# Substitutions in a minibinder against a Chloracidobacterium 8-oxo-dGTP diphosphatase

The target is the 8-oxo-dGTP diphosphatase of Chloracidobacterium: MVETPQPTTTLVVAAVCVDGPRVLLTQRPPTGRFANQWEFPGGKLHWNEAPEAGLQRELNEELGVQIAVGSPLHIIHYAVDARQAFAVMFYWARITGGAPALRGVQAACWVRPEDMTALDILAPNRPVVARLCQLAARPGGLCPQFD

The starting design is a minibinder of 71 residues: SLFKNEDNRELFFQMHELGLSQFPDSPDKYRDIFEKKLIALFAEAKEKGESLNKVVSKFIQFVQQLVKEAR

Backbone model:
Amino acid sequence: MVETPQPTTTLVVAAVCVDGPRVLLTQRPPTGRFANQWEFPGGKLHWNEAPEAGLQRELNEELGVQIAVGSPLHIIHYAVDARQAFAVMFYWARITGGAPALRGVQAACWVRPEDMTALDILAPNRPVVARLCQLAARPGGLCPQFD
Amino acid sequence: SLFKNEDNRELFFQMHELGLSQFPDSPDKYRDIFEKKLIALFAEAKEKGESLNKVVSKFIQFVQQLVKEAR
């Protein structure tokens, strides 16, 4: 029997979408993997797709919004199981058009970083929450980069 | 700026790990290759005034090309 080669890690982009001191989180559907958990919105990067383009596409698909994509903030790696692993690239973002509509997520909520610990946040996203709390504690609060 | 020298160092490390994650069966083969590429990309960005988004995009493209070639 020929064993299947180890799969490569799937590349994912996610938005830390800001509005003043608050950041957008979305809640996963009530069924399926990670049901009802909260996360930063995003999705899988297509082959040969620039991360900025992928992020703009994903937020439009999930929430019906247009965004400005800022600088990369953080990259995490995690395995879901023996067959699935992800590398998630987190970017600063800001809505430039539209208002969030629920297109496959259960809810969307603007949350201060310090209030995120009260939510059932998908575990791999928690390092980003910790980073946001550190940034928010600095004088002047969050300072998202949009260059 | 949120990306100071230490922030750029952390991003460098995270991108290196992302590159290695694409070759789980042979990461040692690519460790030095990705390190050298990232050094060159960060140096180019500093010299040309390019954004970190461009650095990440160029690195992802480089990694994906190597994945394609390995198949």

The site lies largely on the target's strands, where Leu11, Ile75, Ala87, Met89 and Tyr91 form a hydrophobic surface with the loop residue Pro72. Target Gln6, Thr9, Trp47, Glu52, His74 and Arg131 offer further contacts, and the binder engages the site mainly through its first and third helices.

All structures and changes in binding are computed predictions, unconfirmed by measurement. Each variant is compared with the template, the best design up to that point, and its substitutions are carried forward only where stated.

## p.Gln22Met

For the p.Gln22Met variant, the interface is predicted to bind better, and it becomes the template. In the binder's first helix, Gln22 hydrogen-bonds to the backbone of target Thr9 and rests against target Leu11. Methionine gives up the bond and packs against both residues, while binder Gln64 also reaches target Leu11. Nonpolar packing appears to be worth more here than the hydrogen bond.

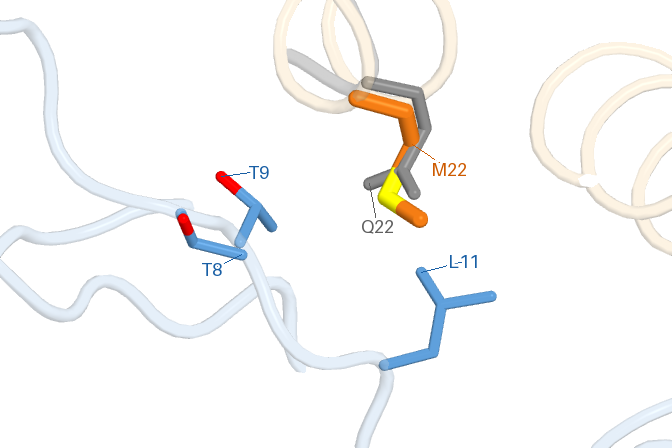
The p.Gln22Met substitution, with the old side chain in gray, the new one in orange and target Thr8, Thr9 and Leu11 in blue. In every panel, a dashed line is a polar contact in that particular model; the discussion ignores those that don't recur across predictions.

## p.Asn53Pro

The p.Asn53Pro variant's modelled grip is looser than before. Asn53, in the binder's third helix, bonds to the backbone of target Gly70 and touches target Tyr91, whereas proline lies against target Ser71 and Pro72. Proline cannot donate a hydrogen bond, which may account for the loss.

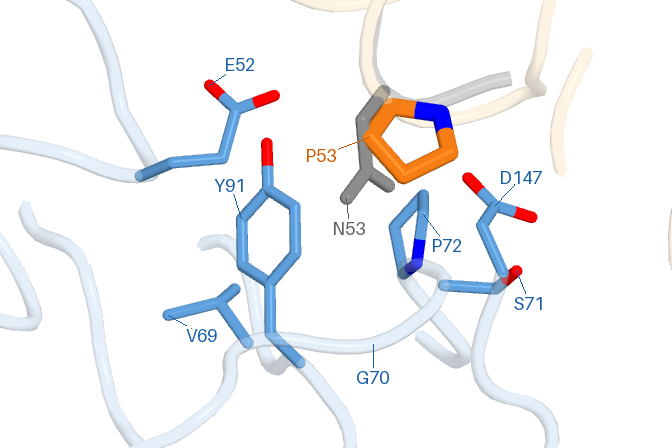
The p.Asn53Pro substitution near target Gly70, Ser71, Pro72 and Tyr91.

## p.Leu11Phe

The predicted affinity conferred by p.Leu11Phe roughly equals that of the template. The binder's own Leu11, in the first helix, covers target Pro72 and Ile75, and phenylalanine extends this to target Leu73 and His74. The ring is accommodated, but its wider footprint brings no evident benefit.

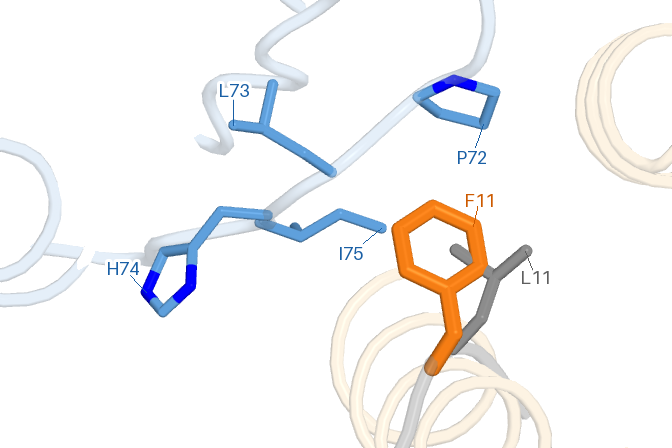
The p.Leu11Phe substitution beside target Pro72, Leu73, His74 and Ile75.

## p.Phe3Asn and p.Leu52Tyr

With p.Phe3Asn and p.Leu52Tyr, the interface is computed to bind far worse. Binder loop position 3 has no lasting contact in either form. In the third helix, Leu52 rests on target Pro72, whereas tyrosine finds no stable partner. That lost packing is a plausible cause, although the two substitutions are not tested apart.

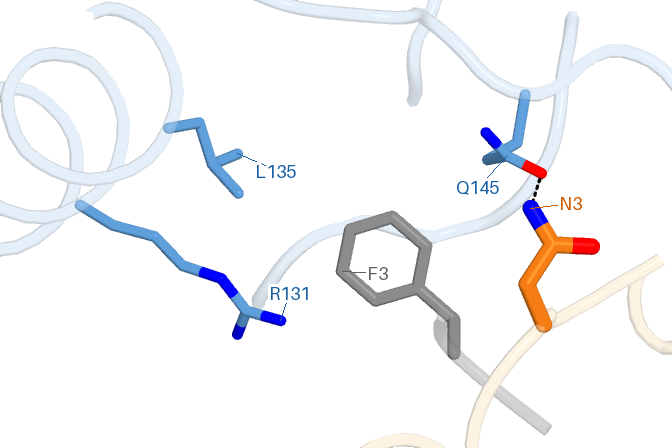
The p.Phe3Asn substitution with target Arg131, Leu135 and Gln145.

## p.Gln14Val

The p.Gln14Val variant's predicted hold on the target is much looser. Gln14, in the binder's first helix, both packs against target Ile75 and hydrogen-bonds to its backbone. Valine keeps only the packing. Binder Leu11 also loses its contacts, and the salt bridge from binder Asp7 to target Arg131 disappears, suggesting that the glutamine anchors this stretch of helix.

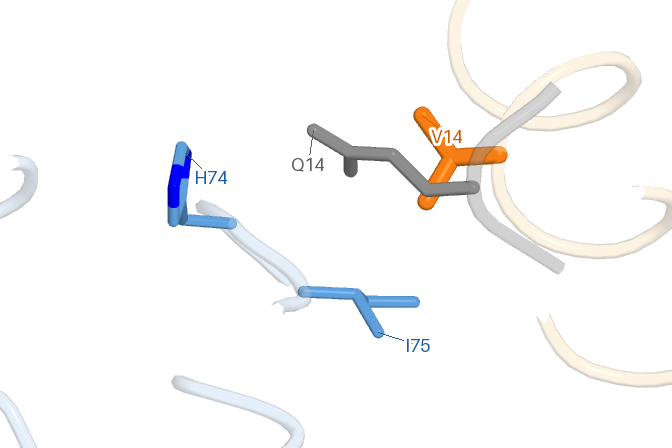
The p.Gln14Val substitution beside target His74 and Ile75.

## p.Gln14Glu and p.Pro24Ile

The expected affinity with p.Gln14Glu and p.Pro24Ile falls far below the template's. In the template, binder Gln14 bonds to target Ile75 and the binder's loop residue Pro24 touches target Gln6. The variant cannot be placed reliably, so its contacts offer no explanation. Glutamate lacks the amide's hydrogen-bond donor and isoleucine lacks proline's rigidity, and either could matter.

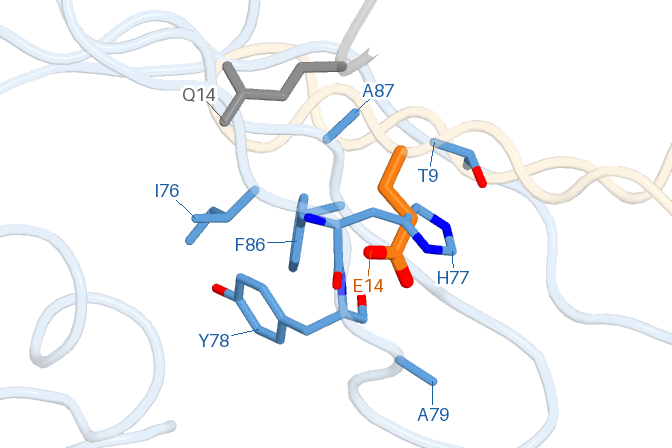
The p.Gln14Glu substitution, with the variant laid onto the template's pose, shown with target Thr9, Ile76, His77 and Ala87.

## p.Ile60Trp

For p.Ile60Trp, the modelled interface binds far worse. Ile60, in the binder's third helix, sits against target Leu11 and Met89, and tryptophan retains only the former. Binder Leu18 also parts from target Ala87 and Met89, and binder Met22 from target Leu11. The bulky indole probably props the first helix away from the strands.

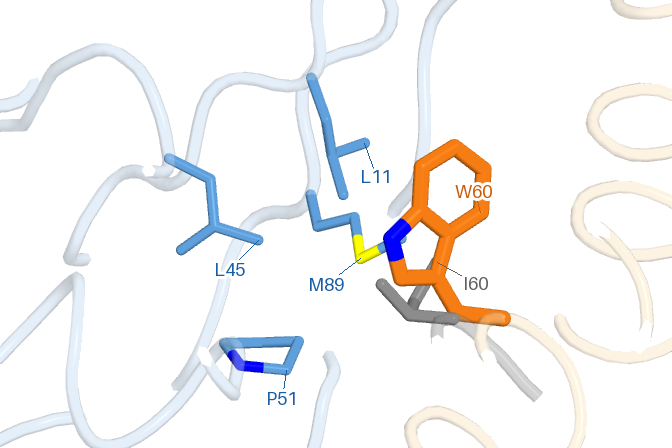
The p.Ile60Trp substitution among target Leu11, Leu45, Pro51 and Met89.

## p.Leu2Phe

The p.Leu2Phe variant's computed grip is essentially no tighter or looser than before. Neither side chain makes a persistent target contact from the binder's N-terminal loop, so the added ring presumably has nothing to act on.

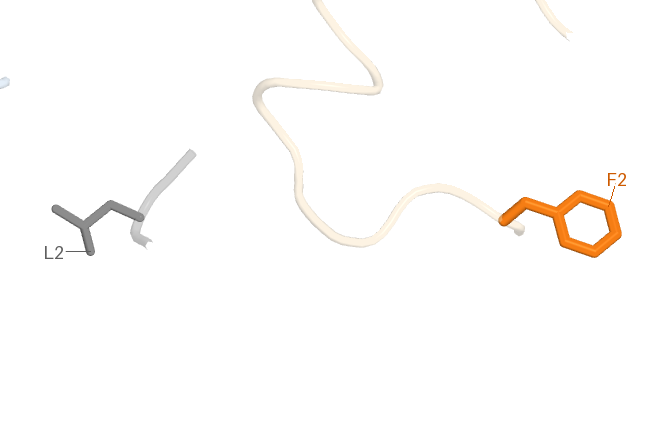
The p.Leu2Phe substitution, with the old binder laid onto the new pose and no target residue near enough to draw.

## p.Gln14Met and p.Ser51His

The predicted affinity conferred by p.Gln14Met and p.Ser51His trails the template's by a wide margin. Methionine lies against target His74 and Ile75 but cannot make glutamine's bond to the backbone. Histidine, in a binder loop, keeps serine's hydrogen bond to target Asp147 and adds packing there. Binder Asp7 loses its salt bridge and binder Leu52 leaves target Pro72. The resemblance to p.Gln14Val points to position 14, without excluding an effect of the histidine.

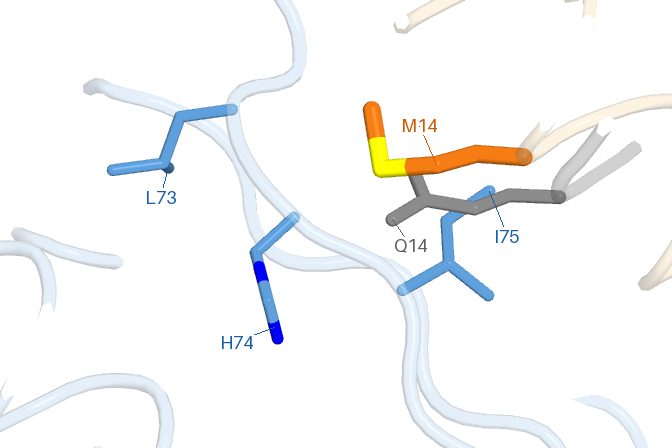
The p.Gln14Met substitution beside target Leu73, His74 and Ile75.

## p.Val56Leu

The p.Val56Leu interface is predicted to bind better, and this variant becomes the template. Val56, in the binder's third helix, reaches only target Pro72. Leucine, longer by one carbon, also meets target Ile75, Met89 and Tyr91. It seems to fill hydrophobic space that valine leaves open, outweighing a lost hydrogen bond between binder Gln64 and the backbone of target Asn48.

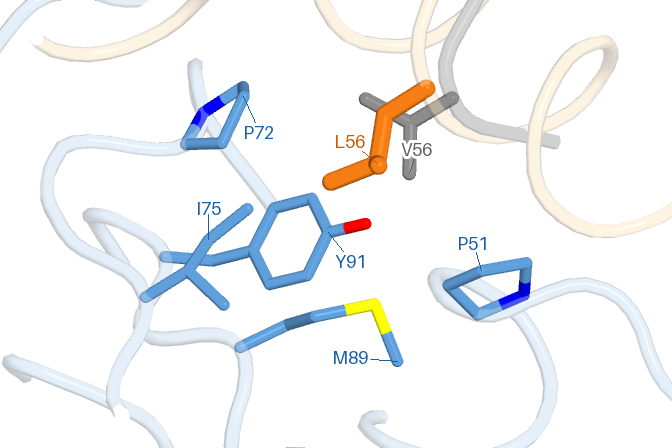
The p.Val56Leu substitution among target Pro72, Ile75, Met89 and Tyr91.

## p.Ile60Tyr

The p.Ile60Tyr variant's modelled grip is much looser than before. Tyrosine keeps isoleucine's contacts with target Leu11 and Met89, adds target Leu45 and Pro51, and bonds to the backbone of target Glu49. However, binder Leu18 loses target Leu11 and Ala87. As with tryptophan, a large ring here appears to disturb the packing of the first helix, whatever it gains locally.

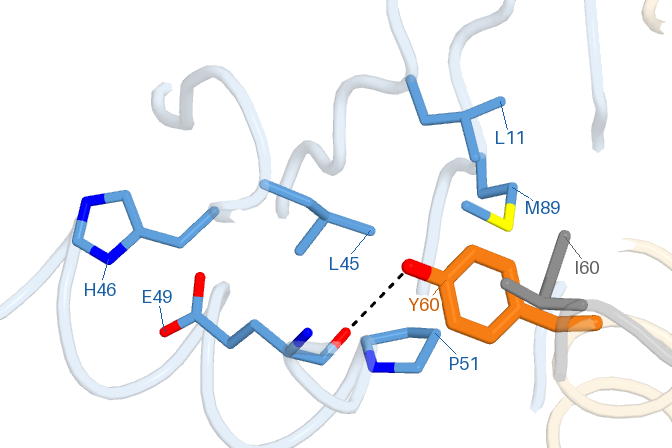
The p.Ile60Tyr substitution among target Leu11, Leu45, Glu49, Pro51 and Met89.

## p.Met22Phe and p.Asn53Ser

The computed affinity with p.Met22Phe and p.Asn53Ser is far below the template's. The binder shifts on the target: its position 22 moves from target Thr9 and Leu11 to His74 and Ile75, and its position 53 exchanges the backbone of target Gly70 for that of Thr9. Binder Ile60 and Gln64 both leave target Leu11. Neither substitution can be held solely responsible for the rearrangement.

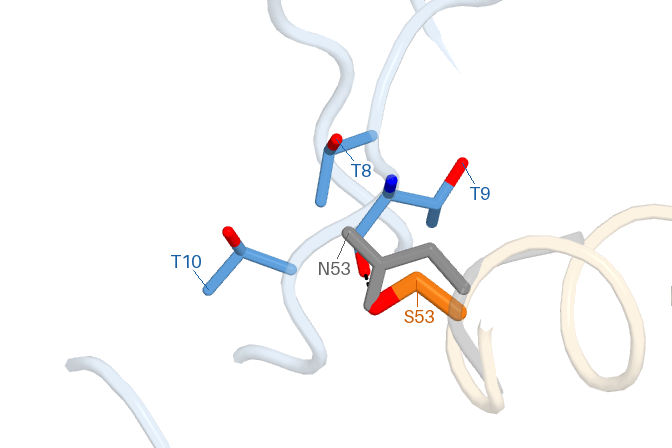
The p.Asn53Ser substitution, with the old binder laid onto the new pose, near target Thr8, Thr9 and Thr10.

## p.Met22Glu

For p.Met22Glu, the interface is expected to bind far worse. Glutamate hydrogen-bonds to target Thr9 but abandons methionine's packing against that residue and target Leu11. The binder moves, and its Gln14, Leu18 and Ser21 each lose a contact. A charge is probably costly to bury beside the target's leucine.

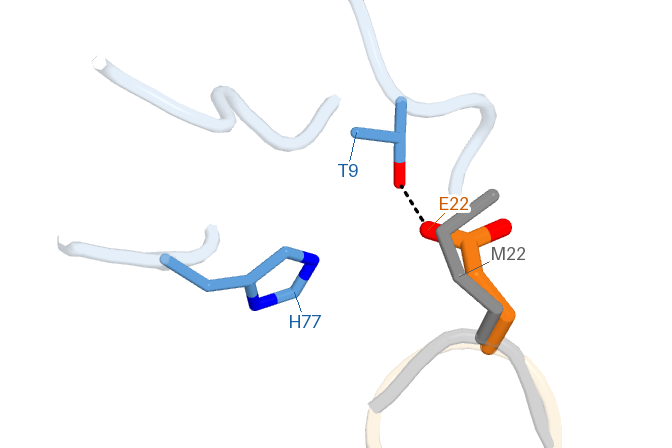
The p.Met22Glu substitution, with the old binder laid onto the new pose, near target Thr9 and His77.

## p.Leu2Thr

The p.Leu2Thr variant's predicted hold is about as tight as before. Threonine, like leucine and phenylalanine, forms no stable contact from this binder loop position, which seems indifferent to size and polarity.

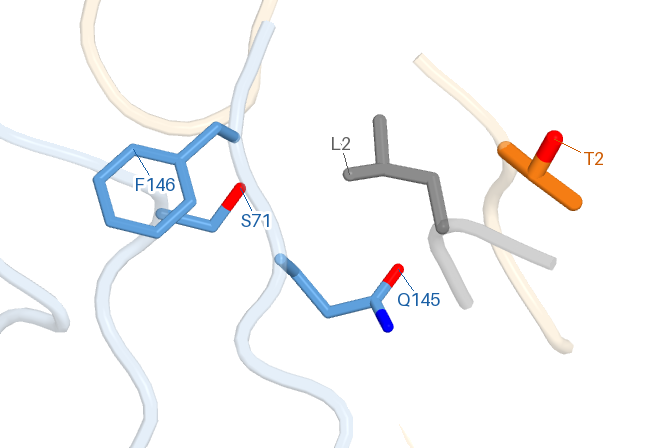
The p.Leu2Thr substitution with target Ser71, Gln145 and Phe146.

## p.Phe3Ile

The modelled affinity conferred by p.Phe3Ile approximately matches the template's. Neither loop residue engages the target consistently, and an added salt bridge from binder Asp7 to target Arg138 brings no clear advantage. This tolerance fits the idea that p.Leu52Tyr causes the earlier paired loss, although isoleucine says little about asparagine.

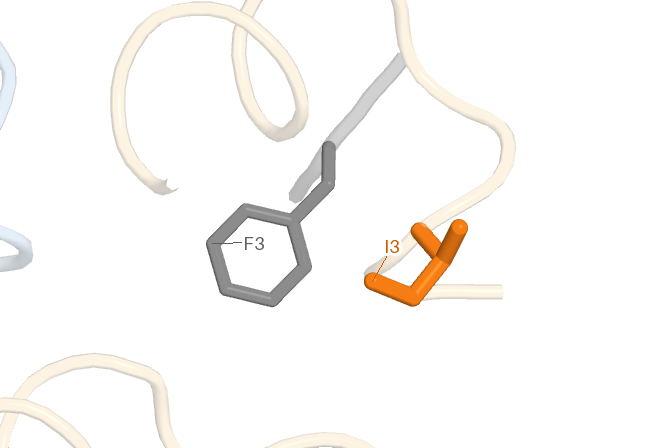
The p.Phe3Ile substitution, with the old binder laid onto the new pose and no target residue within drawing range.

## p.Asn8Glu and p.Asp25Asn

With p.Asn8Glu and p.Asp25Asn, the interface is computed to bind better, and both enter the template. Position 8, in the binder's first helix, has no persistent contact before or after. Binder loop position 25 stays against target Gln6 but loses its bond to that backbone, while binder Leu11 gains target His74. These contacts do not clearly explain the improvement, and neither substitution can be credited alone.

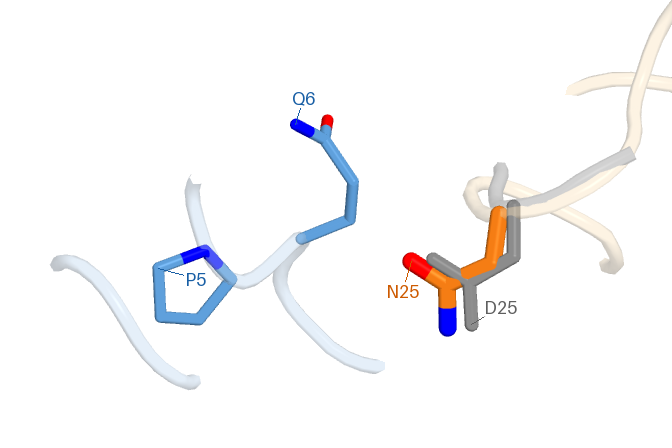
The p.Asp25Asn substitution beside target Pro5 and Gln6.

## p.Ile60Val

The p.Ile60Val variant's expected grip is about unchanged. Valine keeps isoleucine's contact with target Met89 and trades target Leu11 for Pro51. Unlike the aromatic replacements, it leaves binder Leu18 undisturbed, which suggests that a compact aliphatic side chain suffices.

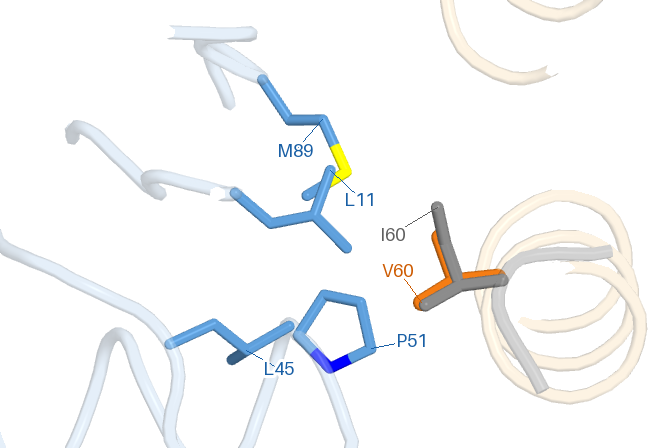
The p.Ile60Val substitution among target Leu11, Leu45, Pro51 and Met89.

## p.Asn25Glu

The predicted affinity with p.Asn25Glu is on a par with the template's. The binder's loop contact passes from target Gln6 to Pro7. Since a negative charge returns without evident cost, charge removal at position 25 is unlikely to explain the earlier paired gain.

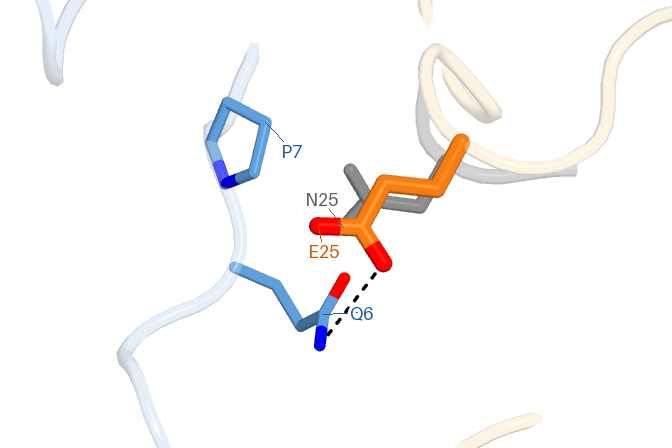
The p.Asn25Glu substitution beside target Gln6 and Pro7.

## p.Met22Leu

For p.Met22Leu, the modelled interface binds about as well as before. Leucine covers target Thr9 and Leu11 as methionine does, implying that moderate size and nonpolar character matter more than the sulfur atom.

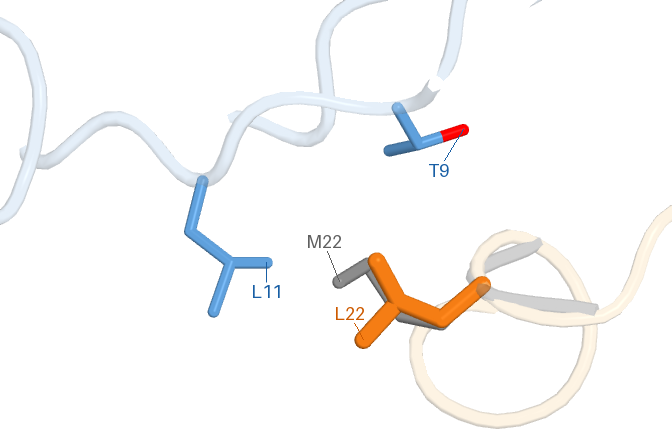
The p.Met22Leu substitution beside target Thr9 and Leu11.

## The resulting design and the preferences of the site

The best design carries p.Asn8Glu, p.Gln22Met, p.Asp25Asn and p.Val56Leu. It is predicted to bind far better than the starting design, and its interface is modelled with confidence.

Its sequence is: SLFKNEDERELFFQMHELGLSMFPNSPDKYRDIFEKKLIALFAEAKEKGESLNKVLSKFIQFVQQLVKEAR

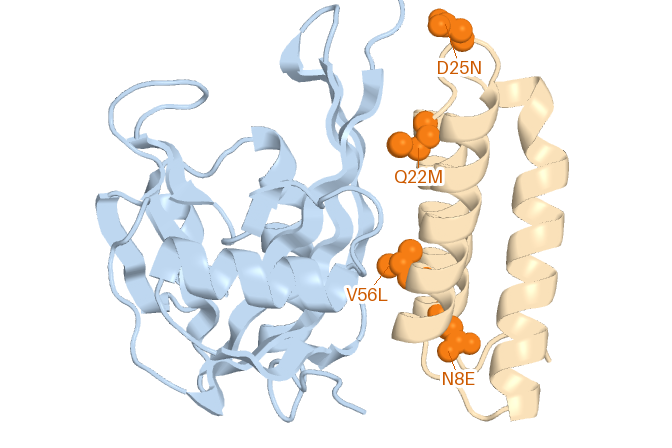
The whole final complex, with the target in pale blue, the binder in pale orange and the side chains that differ from the start as orange spheres.

The predictions favor nonpolar side chains of closely matched size over target Leu11, Pro72, Ile75 and Met89. On the binder, this means methionine or leucine at position 22, leucine at 56, and isoleucine or valine at 60, with either leucine or phenylalanine serving at 11. Binder Leu18 is never varied, but it loses contacts in several of the poorest variants and appears central to this surface.

Around that core, the predictions favor keeping binder Gln14 and Asn53, whose hydrogen bonds reach the target backbone at Ile75 and Gly70, and more tentatively binder Leu52. Binder Glu8 and Asn25 are favored as a pair, although glutamate does equally well at 25, and single changes at positions 2 and 3 offer little. The predictions argue against valine at 14, glutamate at 22, proline at 53 and large aromatic rings at 60, where even added contacts seem unable to repay the packing lost elsewhere.